# A nanobody against a DUF1934 protein

Target, a DUF1934 domain-containing protein from Mycoplasmatota: MRVKFSSLIKSPQSEDQKIAFESKLEKEEEISIDTQEPFTSYTFTNPENKGVLRIEIYNNKALLITEFSTIVLDKEQKHTIEYNTTYGQMFLESSLQLLSKTENEVNIHYSLYTLKGELVGQYFVVLEIEN

Starting nanobody, numbered sequentially: QVQLAETGGGLVQPGGARTLSCAASESNFSVLIMGWYRQAPGKPRELVAEIDLNDGTSYGDSLKGRFTISRDNAANTVNLQMNNLAPEDTALYYCNAIKILPTSELDYWGQGTQVTVSS

The site lay mostly on β-strands. The binder's CDR3 reached hydrophobic target residues including Phe5, Ile9, Tyr83 and Tyr123, CDR2 lay against target Met90, Leu92 and Leu115, and the framework met target Tyr87. All structures and effects described here were computed, and none was measured.

Each step made replacements in the parent sequence, the best design up to that point.

## CDR2 and the middle of CDR3

The first step, Asn54Gln, was predicted to diminish binding sharply. Binder Asn54 had hydrogen-bonded to the backbone of target Phe91 and Leu115 and packed against Leu115. The variant could not be placed reliably, but backbone partners offer little give, and an extra methylene may have carried the amide past them.

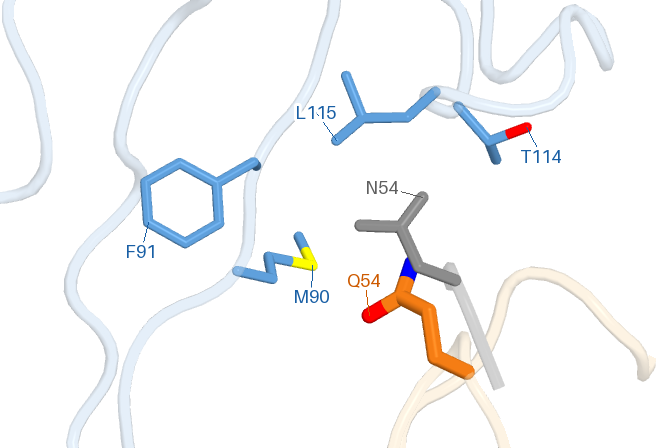
Asn54Gln beside target Phe91 and Leu115, with the old side chain gray, the new one orange and target residues blue. The close-ups each come from a single predicted structure, whose polar contacts are dashed; the text counts only contacts that most of the models share.

Asp52Trp with Leu101Tyr made the nanobody far less likely to bind, by the model. Binder Asp52 had rested on target Met90, and Leu101 on target Ile19. Either aromatic ring might have been too bulky, but no dependable structure emerged and the effects could not be separated.

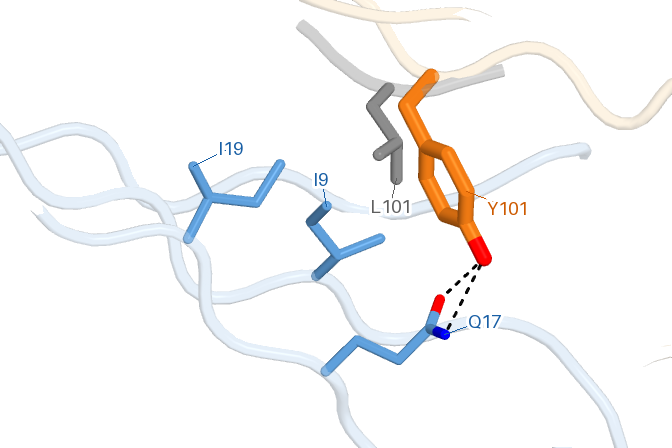
Leu101Tyr near target Ile9, Gln17 and Ile19.

Leu53Asp underperformed badly in silico. Binder Leu53 had nestled among target Met90, Leu92 and Val120. The new arrangement was uncertain, though a carboxylate there would probably have shed water without finding a polar partner.

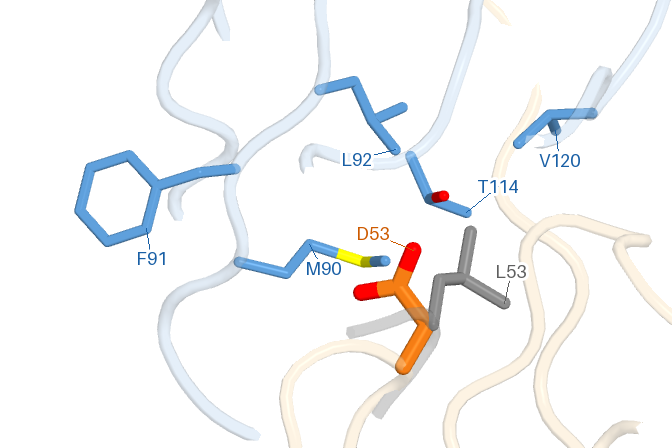
Leu53Asp among target Met90, Leu92 and Val120.

Lys99Ala and Thr103Phe together were predicted to diminish binding. Binder Lys99 had hydrogen-bonded to target Gln17, which an alanine side chain cannot do, and Thr103 had touched target Phe5 and Leu53. With the complex poorly defined, either the missing bond or the rigid ring could have been responsible. The starting design remained the parent sequence.

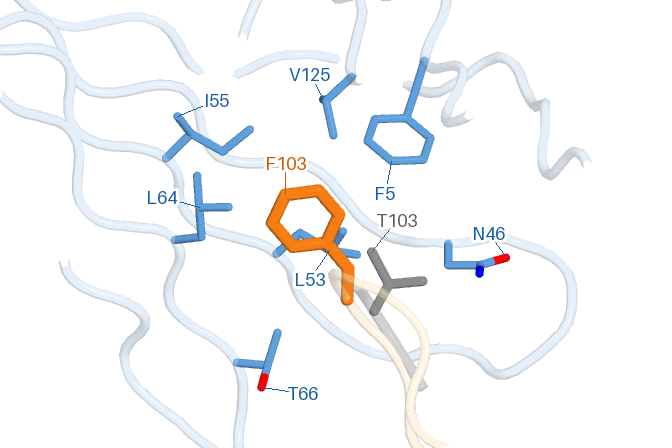
Thr103Phe near target Phe5, Leu53 and Ile55.

## Beneath CDR1 and along CDR3

With Met34Leu, the nanobody was more likely to bind, by the model, and the replacement was kept. Neither residue made lasting contact with the target. Binder Pro102 gained target Val125, while Leu101 lost target Ile19 and Glu105 lost target Thr85. These shifts did not explain the result; altered packing within the nanobody was one possibility.

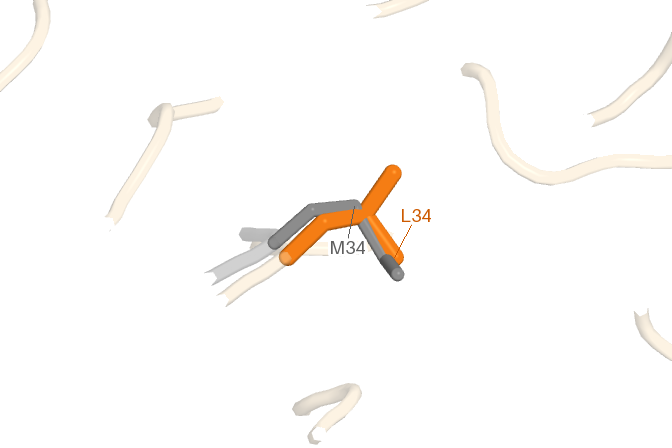
Met34Leu, with no target residue close enough to be drawn.

The next step, Leu53Ile with Pro102Glu, underperformed the parent sequence in silico. Binder Ile53 retained target Met90 and Leu92 but exchanged Val120 for Thr114. Glu102 hydrogen-bonded to target Ser7 and Tyr110 and stayed against Tyr123, but gave up proline's packing on Ile9 and Val125. The new bonds may not have repaid partial burial of a charge, although the isoleucine could also have contributed.

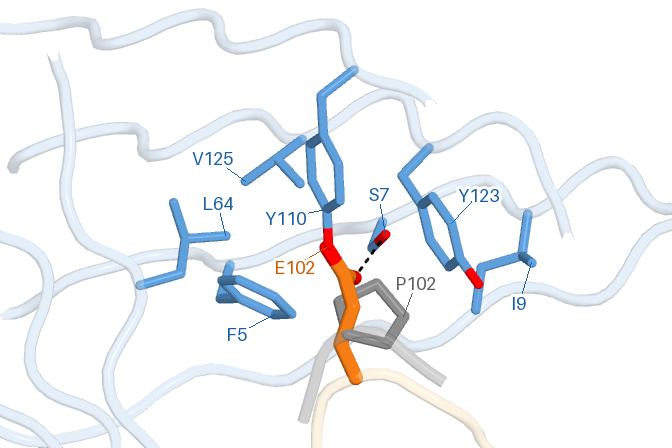
Pro102Glu among target Ser7, Ile9, Tyr110, Tyr123 and Val125.

Ser104Met with Glu105Trp was predicted to boost binding, and both entered the parent sequence. Binder residue 104 only grazed the target before and after. Glu105 had packed against and hydrogen-bonded to target Tyr83, whereas Trp105 spread across target Phe68, Tyr83 and Thr85. A broad indole plausibly suited this aromatic patch, though this step alone could not assign the credit.

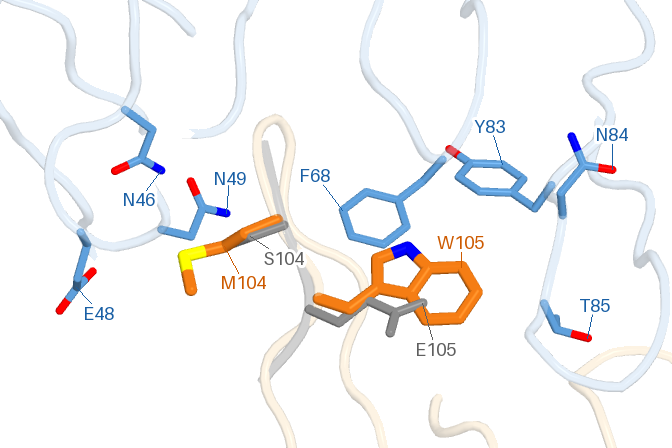
Ser104Met and Glu105Trp near target Asn46, Phe68, Tyr83 and Thr85.

Ile100Thr left the nanobody much less likely to bind, by the model. Binder Ile100 had packed on target Tyr83 while its backbone hydrogen-bonded to target Tyr123. Threonine merely brushed Tyr123, and binder Pro102 lost target Val125. The larger, nonpolar side chain had probably helped seat this stretch of the loop.

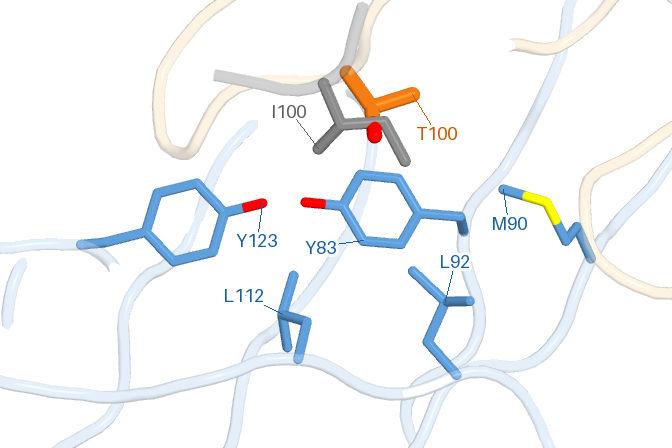
Ile100Thr near target Tyr83 and Tyr123.

Thr103Leu outperformed the parent sequence in silico and was carried forward. Binder Thr103 had been packing only on target Phe5. Leucine added target Phe44, Leu53, Ile55, Leu64 and Thr66, and binder Met104 now reached target Ile19. Leucine appeared to fill a hydrophobic pocket for which threonine was too short and polar.

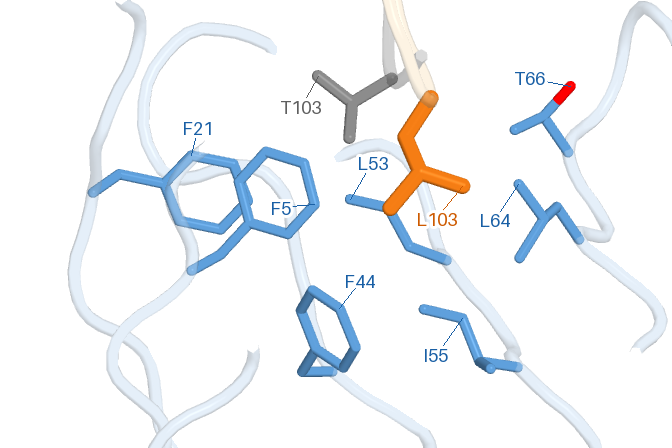
Thr103Leu among target Phe5, Phe44, Leu53, Ile55, Leu64 and Thr66.

Asp107His left predicted binding essentially unchanged and was not adopted. Neither side chain engaged the target consistently, which probably explained why removing the negative charge mattered so little.

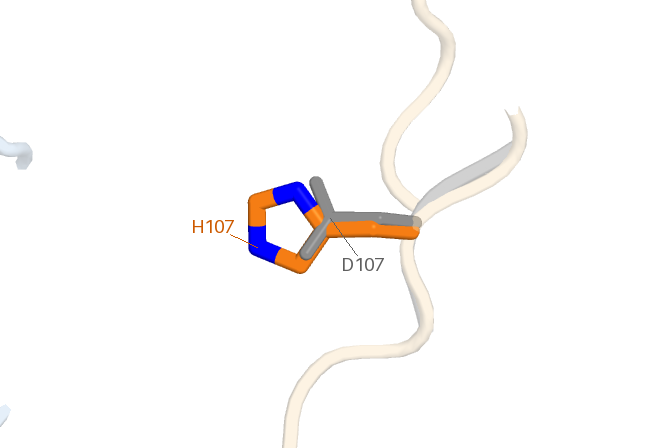
Asp107His, with no target residue within drawing range.

## The flanking loops and the span of CDR3

Combining Val31Ile with Asn54Gly was predicted to diminish binding severely. Binder Val31 had packed on target Pro12 and Val120, and Asn54 still bonded to the backbone of target Phe91 and Leu115. The model found no settled arrangement. As with glutamine earlier, losing a well-placed amide was a plausible cause, but crowding by Ile31 could not be excluded.

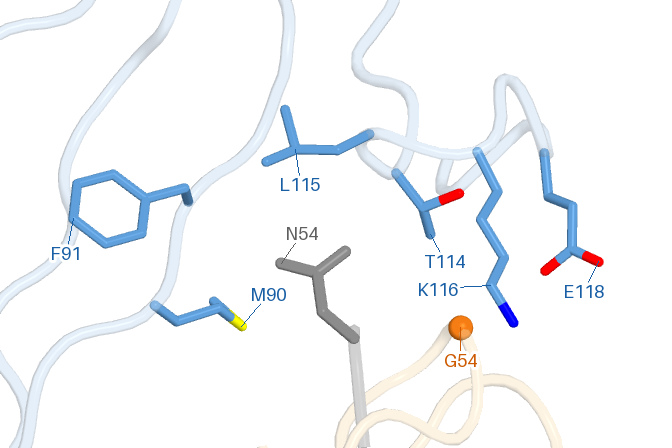
Asn54Gly beside target Phe91 and Leu115.

Met104Ser with Asp107His performed about as well as the parent sequence in silico, and neither was retained. Binder Met104 had packed on target Ile19 and Phe21, whereas serine only skimmed target Asn46 and Phe68. Residue 107 again had no steady partner. Since Asp107His alone had been neutral, methionine seemed dispensable here, suggesting that Trp105 had supplied most of their earlier joint gain.

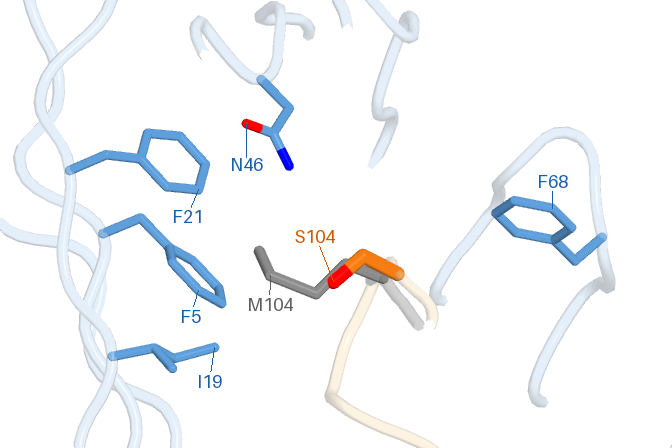
Met104Ser near target Ile19, Phe21, Asn46 and Phe68.

The design carrying Leu101Thr and Leu103Trp was far less likely to bind, by the model. Binder Thr101 kept target Ile9 but lost Ile19. Trp103 still occupied the pocket, exchanging target Phe44 for Val125. Binder Pro102 left target Ile9 and Val125, and the backbone bond from Ile100 to target Tyr123 disappeared. An oversized ring, a weakened contact at 101, or both may have displaced the loop.

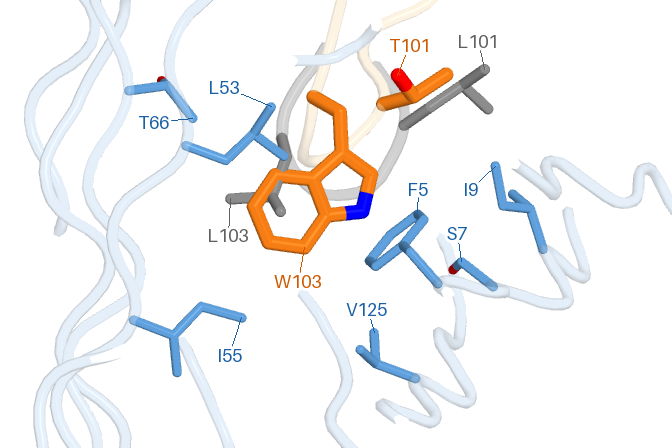
Leu101Thr and Leu103Trp near target Phe5, Ile9, Leu53 and Val125.

Asp52Met with Trp105Leu fell far short of the parent sequence in silico. Binder Met52 did not maintain aspartate's contact with target Met90, while neighbouring Leu53 lost target Leu92 and Asn54 lost its bond to target Phe91. Leu105 retained target Phe68 and Thr85 but not Tyr83. With both CDR2 and the aromatic patch disturbed, neither replacement could be singled out.

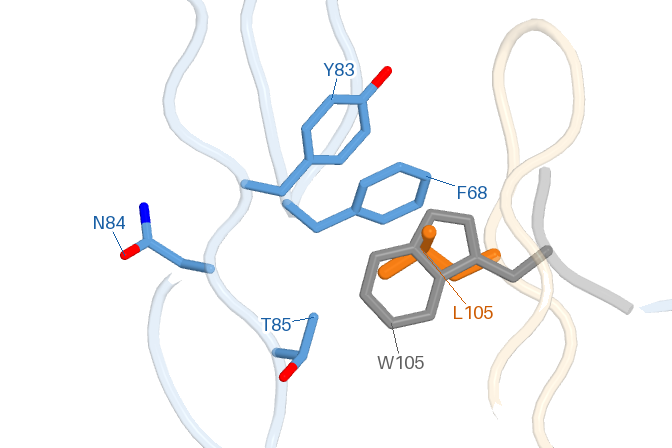
Trp105Leu beside target Phe68, Tyr83 and Thr85.

Leu106Met made no appreciable difference to predicted binding, so leucine stayed. Both binder residues made only glancing contact with target Gln17, presumably too little for their shapes to matter.

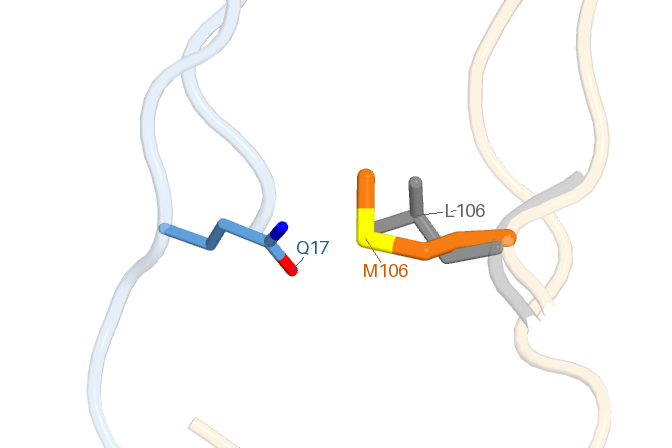
Leu106Met near target Gln17.

## CDR3 beside target Ile9

Pro102Leu was predicted to diminish binding. Binder Pro102 had packed on target Ile9, Tyr123 and Val125. Leucine kept Val125 but turned toward target Phe5 and Leu64, both partners of binder Leu103, which itself lost target Ile55. The two leucines may have competed for one pocket, and proline's restraint on the backbone was gone.

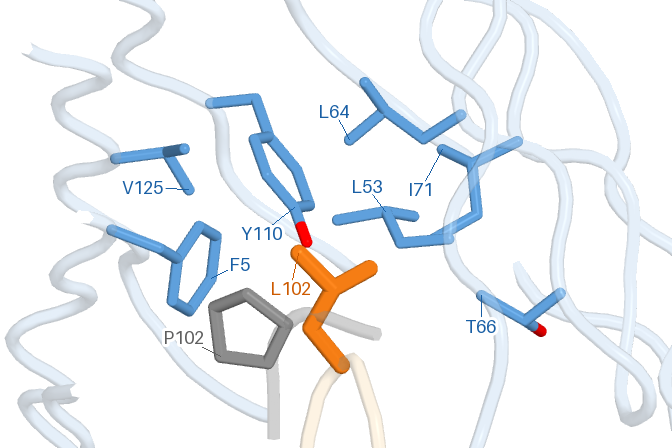
Pro102Leu near target Phe5, Leu64 and Val125.

With Leu101Met, the nanobody was about as likely to bind as before, by the model, and the parent sequence stood. Methionine preserved leucine's packing on target Ile9 and Ile19 and also reached Gln17. A flexible hydrophobic chain of similar size apparently served equally well.

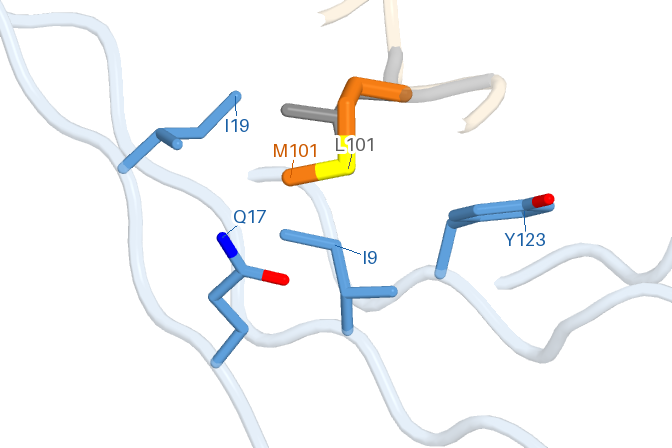
Leu101Met against target Ile9, Gln17 and Ile19.

Pro102Trp underperformed by a wide margin in silico. Tryptophan kept target Val125 but abandoned Ile9 and Tyr123 for Phe5, Leu53, Ile55 and Leu64, and binder Leu103 again lost target Ile55. The bulkier intrusion into the pocket may explain why the penalty exceeded leucine's. Every replacement tried at 102, including glutamate, had forfeited target Ile9 and proline's rigidity.

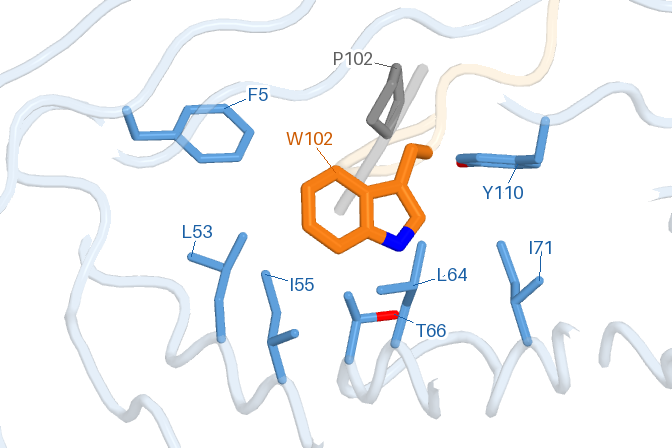
Pro102Trp near target Phe5, Leu53, Ile55 and Leu64.

## The interface as a whole

The best design carried Met34Leu, Thr103Leu, Ser104Met and Glu105Trp. Its interface was modelled with confidence, and it far outperformed the starting nanobody in silico.

Final nanobody: QVQLAETGGGLVQPGGARTLSCAASESNFSVLILGWYRQAPGKPRELVAEIDLNDGTSYGDSLKGRFTISRDNAANTVNLQMNNLAPEDTALYYCNAIKILPLMWLDYWGQGTQVTVSS

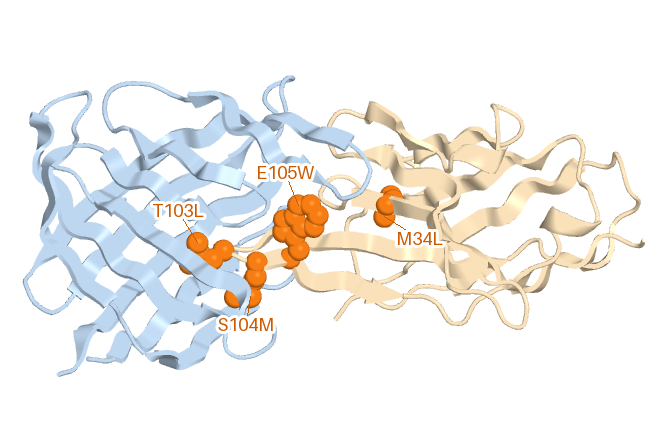
The final complex, with the target pale blue, the binder pale orange and side chains that differ from the start as orange spheres.

The predictions favored a hydrophobic CDR3 whose side chains each fitted their own part of the target. Binder Ile100 lay on target Tyr83, leucine or methionine at 101 covered target Ile9 and Ile19, and compact Pro102 met target Ile9, Tyr123 and Val125. Leu103 filled the pocket around target Phe5, Phe44 and Leu64, and tryptophan at 105 appeared to suit target Phe68 and Tyr83.

In CDR2, the model preferred hydrophobic Leu53 against target Met90, Leu92 and Val120, and the short amide of Asn54 against the target backbone. Binder Asp52 and Lys99 seemed worth keeping, though they were replaced only in pairs. Leucine was favored at 34 without steady target contact, and positions 104, 106 and 107 tolerated the alternatives tried.

The predictions argued against a negative charge at binder position 53, a small polar residue at 100, a longer side chain at 54 and displacing Pro102. On paired replacements only, they also disfavored glycine at 54 and aromatic rings at 101 or 103.